# Mutations across the interface of a minibinder for a DUF6974 protein

The target was a DUF6974 domain-containing protein from Alphaproteobacteria.

Target sequence: MKKSKLINYTTQDFVSEKELELKLFRWNNIKDKYIPKLKANGILRMVTTKVWNKEGVSRLGYLFEYEDDKAYQKCQPIFQEIERIEKEDQLIKNFGNRGVVLEEYDFRND

Starting minibinder: ESKAERYAKAFLKLSEGMTPKEARRLLKQLIKSAKFYYEIDADEAPEELEREKKETIAVLERLFGEFLPEYRRRHGQ

In silico complex, binder last:
């Protein structure tokens, strides 16, 4: 099992719950075409969450784990293509972080 | 479930409580999403994908056309 060396953790804020649902609907319609491309370029794990502990906010959270910085760079054009349809809406605010993994424990597959 | 059915369900669910302006925006977003899907798949089965795209757009336009009179009826217009 390859360990991740770089993790992107990003949140997206939506102006309403309906805009959040529309984002999920769009992703669900295209993900089968893009997930294999991302996997082939070194993404190791993709997690999407609905943030539940922030009052008055419609927010998605993403955790994307990569083999290394090269895998991250190879995946960016793929995400840019996906985001092209979303940018015209301008109803989404992104707050992104990228971290080099300093320590990881995985208890699921001992 | 066909693409037209998925998009129809999305419009009906998301348009609940919307004004005509908001519903028109939703319509444009769903049509754009349907067209984008066609763009990423056009090389594999272009005639079938074009037919499915046209059907999806037609269903969405019909549903918006039904939304307007129903909204106006409920709001005294």
């Amino acid at each position: 099992m390859k360990k991740s060396k770089l993790i992107n953790y990003t949140t997206q804020d939506f102006v309403s719950e309906k805009e959040l649902e529309l984002k999920l609907f769009r992703w669900n319609n295209i993900k089968d075409k893009y997930i294999p491309k991302l996997k082939a370029n070194g993404i190791l794990r993709m997690v999407t969450t609905k943030v539940w502990n922030k009052e008055g906010v419609s927010r998605l959270g993403y955790l994307f784990e990569y083999e290394d910085d090269k895998a991250y760079q190879k995946c960016q054009p793929i995400f840019q293509e996906i985001e092209r349809i979303e940018k015209e809406d301008q109803l989404i605010k992104n707050f992104g972080n990228r971290g080099v993994v300093l320590e990881e424990y995985d208890f699921r597959n001992d | 479930e066909s693409k037209a059915e998925r998009y129809a369900k999305a419009f009906l669910k998301l348009s609940e409580g919307m004004t005509p302006k908001e519903a028109r925006r939703l319509l444009k977003q769903l049509i754009k999403s349907a067209k984008f899907y066609y763009e990423i798949d056009a090389d594999e089965a272009p005639e079938e994908l074009e037919r499915e795209k046209k059907e999806t757009i037609a269903v969405l336009e019909r549903l918006f056309g039904e939304f307007l009179p129903e909204y106006r009826r409920r709001h005294g217009q």

All structures and binding outcomes described here were predicted by computer, and none was measured.

## Contacts along target residues K18 to Y34

The starting design served as the initial reference, and the first mutant, L30R/Y37F, altered its helix 2. Binder L30 had packed against target L22 and F25, while Y37 lay against target N29 and K33 and hydrogen-bonded to the latter. Predicted affinity fell sharply. The mutant could not be placed reliably on the target. Burying a charge at position 30 was a plausible cause, although the two mutations were not separated.

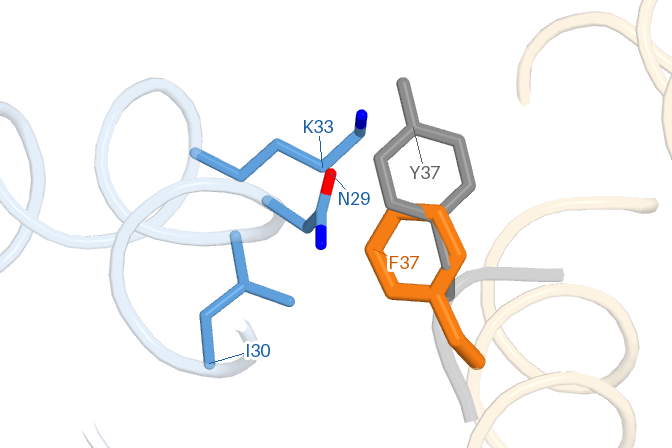
Y37F overlaid on the reference pose, with the old side chain in gray, the new one in orange and target N29, I30 and K33 in blue. Throughout, dashed lines are the polar contacts of just the one model drawn; the text follows the consensus of the predictions, so the two can differ.

S33E replaced a small helix 2 residue that rested against target R26. The mutant was a far poorer predicted binder, with no dependable bound arrangement. Although glutamate can pair with arginine, this site may have been too cramped for it.

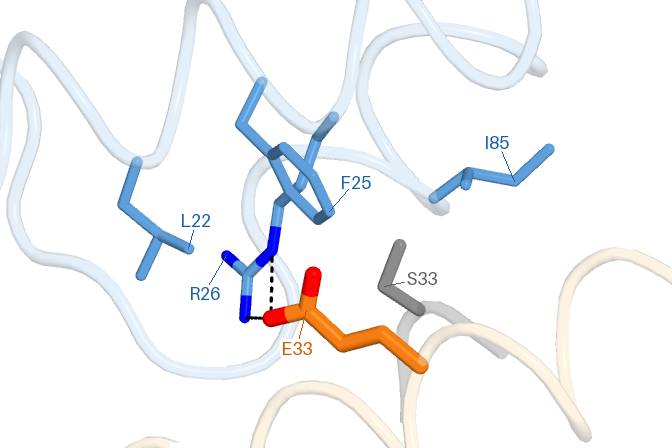
S33E with target L22, F25, R26 and I85.

In the same helix, Q29 touched target L22 and hydrogen-bonded to target D89. Its mutation Q29Y ranked lower than the reference. The new contacts were uncertain, but a rigid ring may have been unable to reproduce the hydrogen bonding of the flexible amide.

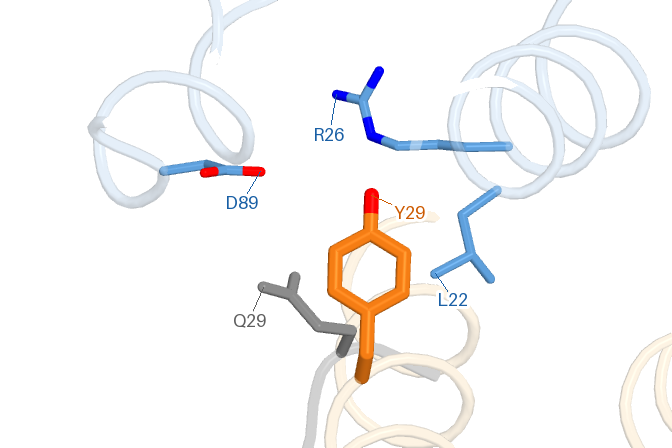
Q29Y with target L22, R26 and D89.

K13L changed a helix 1 lysine that only grazed target K18 and E21. The predicted effect was strongly negative, and the complex was poorly defined. Such light contacts did not explain the size of the loss, though attraction to the acidic E21 may have mattered.

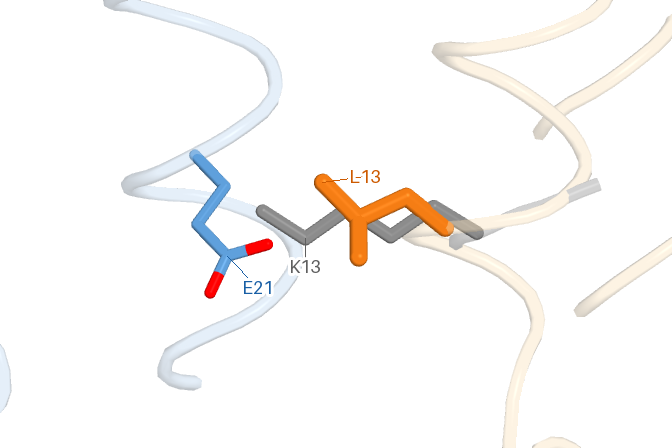
K13L overlaid on the reference pose beside target E21.

I40W enlarged a helix 2 side chain that nestled against target I30, K33 and Y34. This mutant underperformed in silico. No trustworthy binding mode emerged, possibly because the indole was too bulky for a patch that accommodated isoleucine.

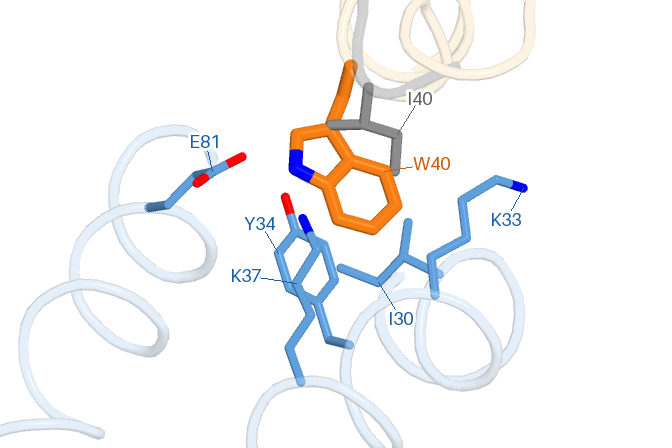
I40W overlaid on the reference pose among target I30, K33, Y34, K37 and E81.

## Charged and hydrophobic positions on helix 2

D41N removed the charge from a binder residue that packed and formed a salt bridge with target K33. Predicted affinity rose, and the mutant became the reference. N41 retained only marginal contact with that lysine, so the contacts did not account for the gain. One possibility was reduced repulsion within an acidic stretch of the binder.

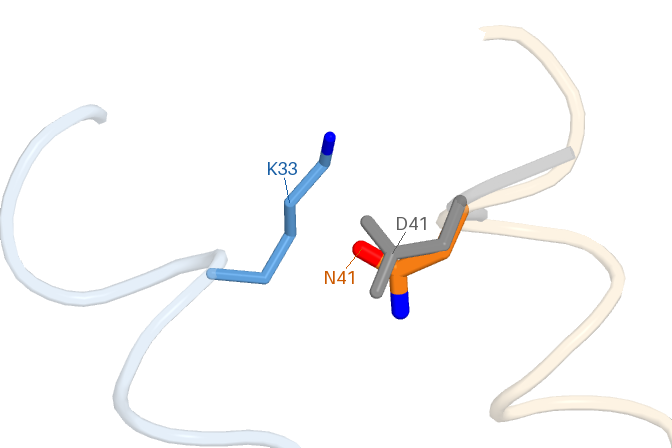
D41N with target K33.

In this reference, binder K32 lay against target I85 and hydrogen-bonded to its backbone. K32N left predicted affinity essentially unchanged and was not retained. The shorter asparagine scarcely reached I85, suggesting that the lysine's contacts had contributed little overall.

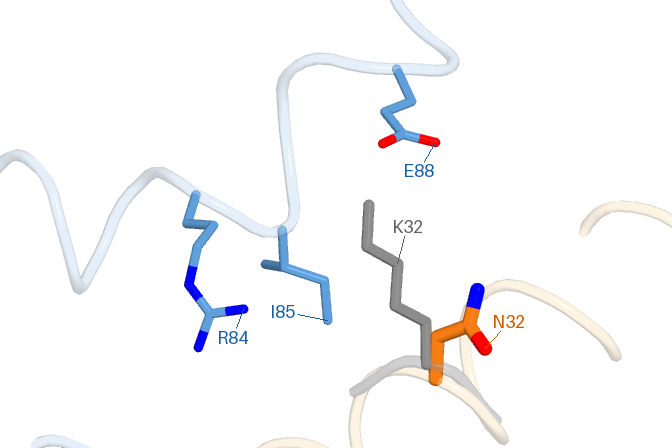
K32N with target R84, I85 and E88.

L30K replaced the leucine seated against target L22 and F25. It ranked far lower and gave no reliable complex. As with the earlier arginine, a charged group was probably costly to strip of water and bury beside these nonpolar side chains.

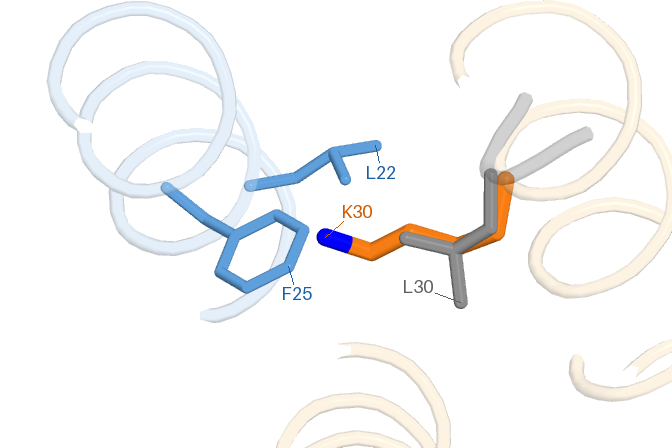
L30K overlaid on the reference pose beside target L22 and F25.

Y7I/F36Y changed an aromatic residue on each of two helices. In helix 1, Y7 contacted target F25 and N29, with a hydrogen bond to N29. In helix 2, F36 packed among target I30, Y34, R84 and I85. The pair underperformed badly in silico, leaving the binding geometry unresolved. Either the lost ring at position 7 or the added hydroxyl at position 36 could have been responsible.

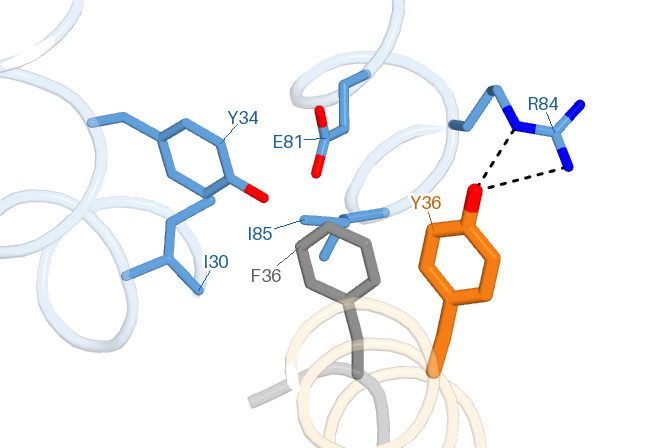
F36Y with target I30, Y34, E81, R84 and I85.

F36M exchanged the same phenylalanine for a flexible nonpolar chain. The predicted effect was negative. M36 kept only the contact with target I85. Binder R6 also lost its hydrogen bond to target N29, E39 its salt bridge to target R84, and I40 its packing against target Y34. The broad ring therefore seemed to help seat the surrounding interface.

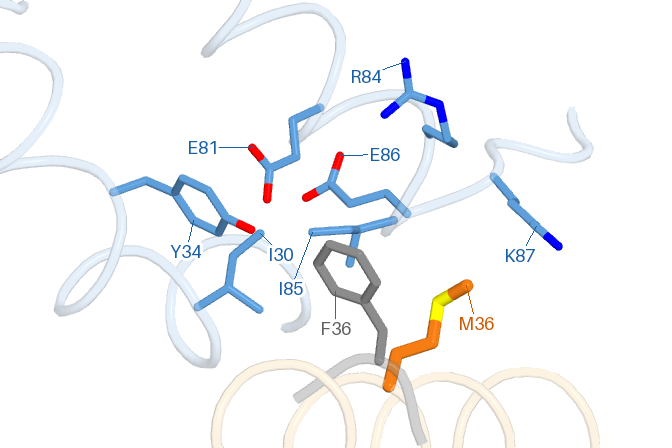
F36M among target residues including I30, Y34, R84 and I85.

L26S shortened a helix 2 residue that leaned on target L22. Predicted affinity dropped steeply, and the binder's placement became uncertain. A small polar serine probably removed hydrophobic packing and may also have destabilized the helix.

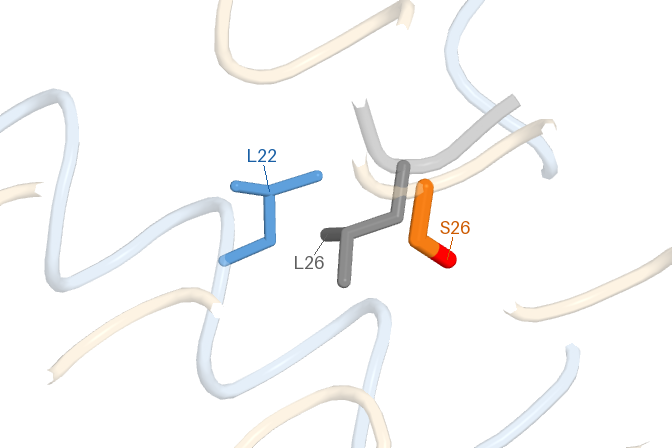
L26S overlaid on the reference pose beside target L22.

## Helix 1, the loop and the interface margins

K3L/K32N replaced two lysines: K3 in helix 1, which brushed target N29, and K32 in helix 2, which contacted target I85. The double mutant was a better predicted binder and became the reference, with D41N retained. L3 made no persistent target contact, and N32 only skimmed target E88. Packing was also lost between binder Y7 and target N29, and between binder L26 and target L22. Since K32N alone had been neutral, the gain probably came from K3L or the combination, but the contacts did not explain it.

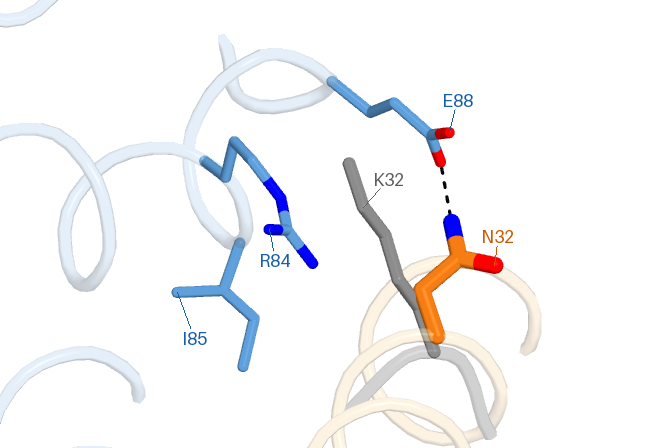
K32N in the double mutant, with target R84, I85 and E88.

E16K reversed the charge of a loop residue whose backbone hydrogen-bonded to target K18. It ranked level with the reference and was set aside. The bond persisted, although binder F36 lost contact with target R84. A main-chain interaction presumably depended little on the side chain.

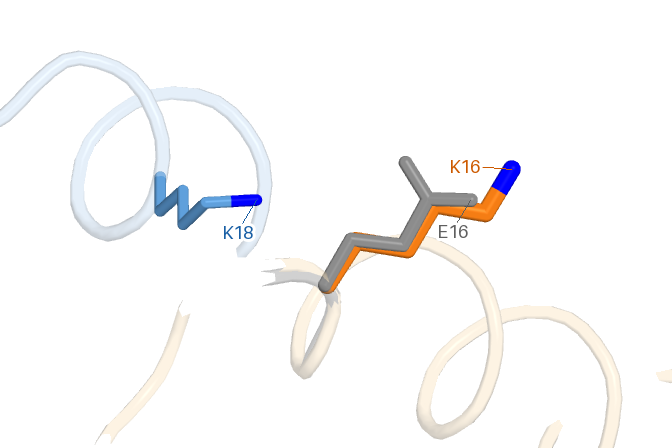
E16K with target K18.

Y7H put a smaller ring in helix 1, where the tyrosine rested on target F25 and hydrogen-bonded to target N29. Predicted affinity rose substantially, making this mutant the new reference. H7 kept the F25 contact without the hydrogen bond. Binder Q29 gained a hydrogen bond from its backbone to target R26, another to the backbone of target D89, and packing against D89. Meanwhile, binder R25, L30 and F36 lost packing against target Q90, L22 and Y34, respectively. The compact ring may have let helix 2 settle differently while preserving an aromatic contact that isoleucine could not supply.

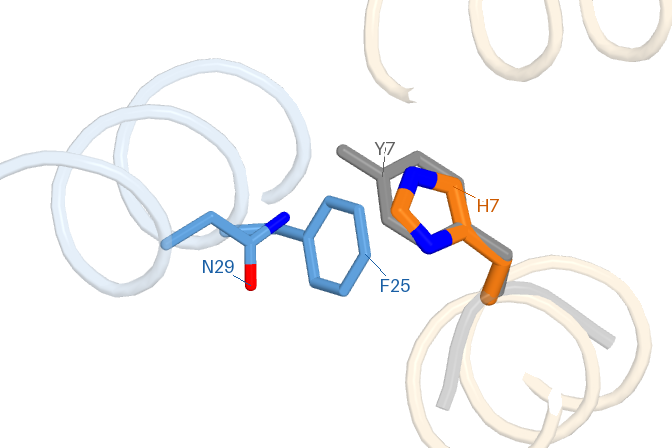
Y7H with target F25 and N29.

E39D/E44W altered two helix 2 glutamates, which formed salt bridges with target R84 and K33, respectively. The result was a much poorer predicted binder. Neither replacement held a stable contact, and binder N32, S33 and F36 lost interactions with target I85, R26 and R84, respectively. Aspartate was probably too short to reach, and tryptophan lacked the charge, but their individual costs remained unknown.

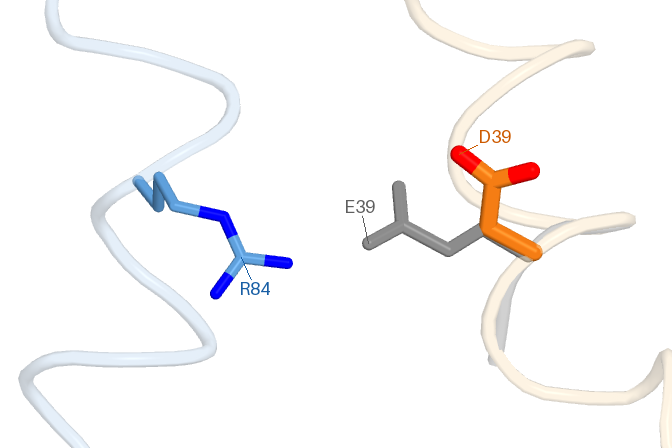
E39D with target R84.

A10I added bulk to a helix 1 position that touched target F25. The predicted effect was neutral, so alanine stayed. I10 met the same ring, suggesting that there was room for a larger side chain but little to gain from it.

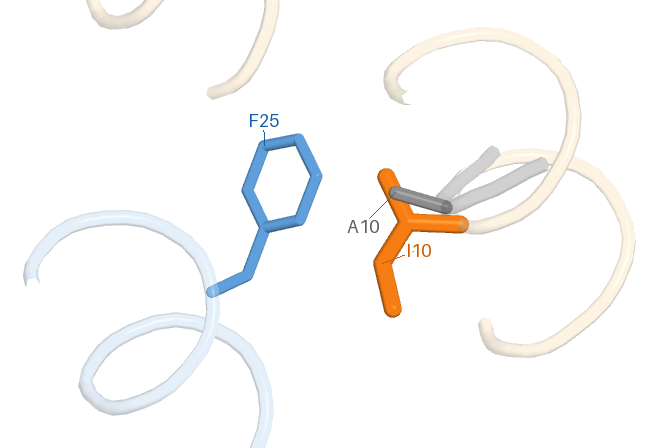
A10I with target F25.

## The surfaces around target I85, F25 and D89

F36E placed an acid where the binder's helix 2 phenylalanine now contacted target I30, R84 and I85. The mutant ranked far below the reference. E36 still touched I85 and formed a salt bridge with target R26. However, binder Q29 and S33 lost their hydrogen bonds to R26, with S33 switching to target N29, and binder N32 left I85. The new ion pair apparently could not repay the lost ring packing and disturbed polar network.

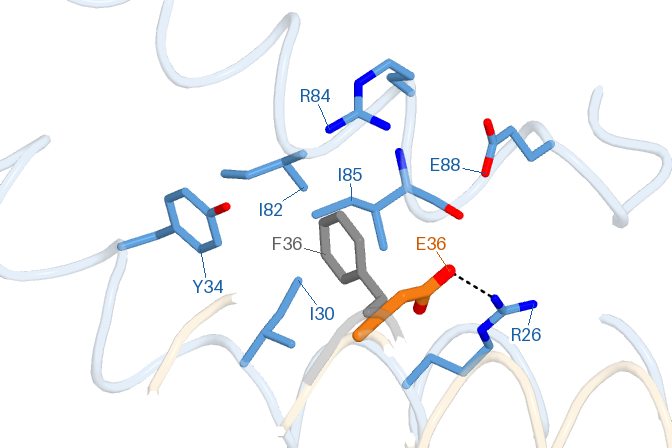
F36E among target residues including R26, I30, R84 and I85.

R6K preserved the charge of a helix 1 residue that lay against target F25 and hydrogen-bonded to target N29. Predicted affinity held roughly steady, and the mutation was not carried forward. K6 kept only the F25 packing, implying that the hydrogen bond was dispensable.

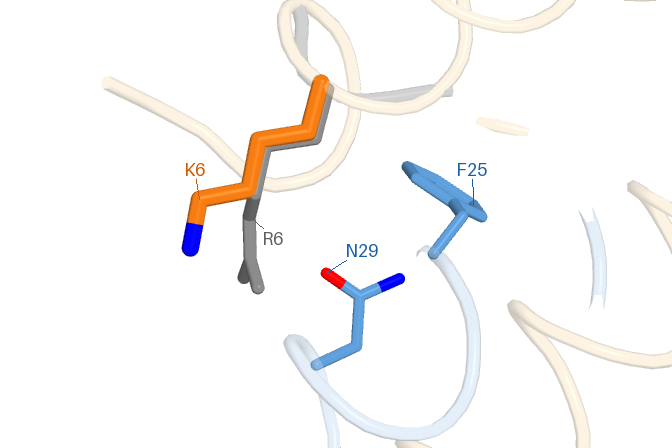
R6K with target F25 and N29.

Q29Y/Y37S changed two helix 2 positions. Q29 packed against target L22 and D89 and hydrogen-bonded with target E19, R26 and D89, while Y37 rested on target N29. The predicted effect was strongly negative. Y29 packed against L22 and R26 without those hydrogen bonds, and S37 hardly reached target N29 and I30. Binder N32 and S33 also lost contacts, although binder L3, L26 and F36 gained packing. Loss of the glutamine's polar network was consistent with the earlier Q29Y result, but Y37S may have added to the cost.

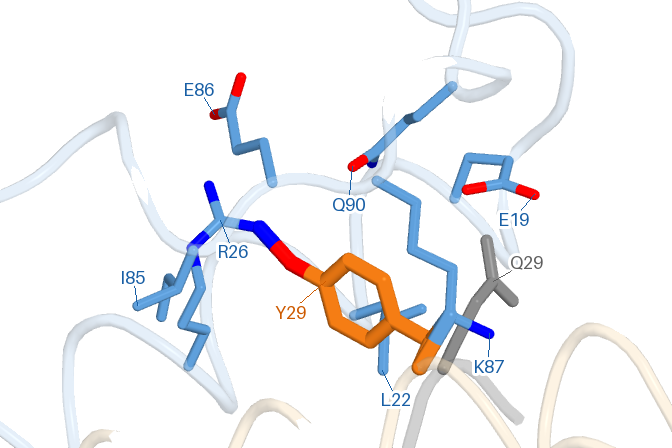
Q29Y in the double mutant, among target residues including E19, L22, R26 and I85.

## The complete interface

The best design carried K3L/Y7H/K32N/D41N and was a far better predicted binder than the start, with a confidently modelled interface.

Final sequence: ESLAERHAKAFLKLSEGMTPKEARRLLKQLINSAKFYYEINADEAPEELEREKKETIAVLERLFGEFLPEYRRRHGQ

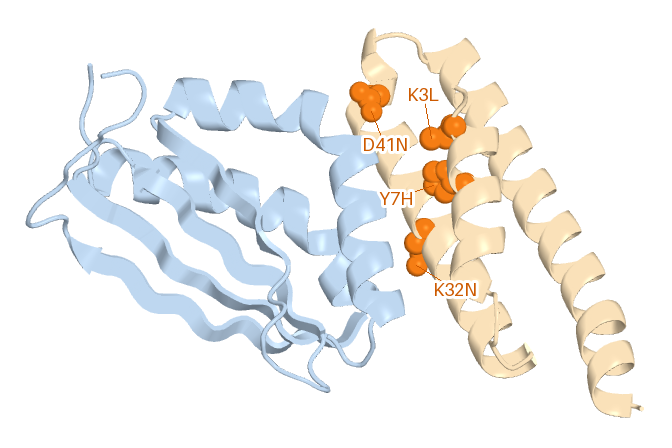
The final complex, with the target in pale blue, the binder in pale orange and side chains that differ from the start as orange spheres.

The predictions favored a hydrophobic face on binder helix 2: leucines at positions 26 and 30 near target L22 and F25, phenylalanine at 36 against target I30, R84 and I85, and isoleucine at 40 against target I30, K33 and Y34. Among these, they favored a hydrogen-bonding glutamine at 29 and a small serine at 33 facing target R26. Glutamates at 39 and 44, tested only together, were preferred opposite target R84 and K33, whereas position 41 did better with a neutral amide.

On helix 1, the predictions favored histidine at 7 against target F25, lysine at 13 near target E21, and leucine at 3 in combination with N32. Binder positions 6, 10 and 16 tolerated the substitutions tried. The changes to avoid for predicted binding were charges at 30, 33 or 36, bulky rings at 29 or 40, methionine at 36, serine at 26 and leucine at 13.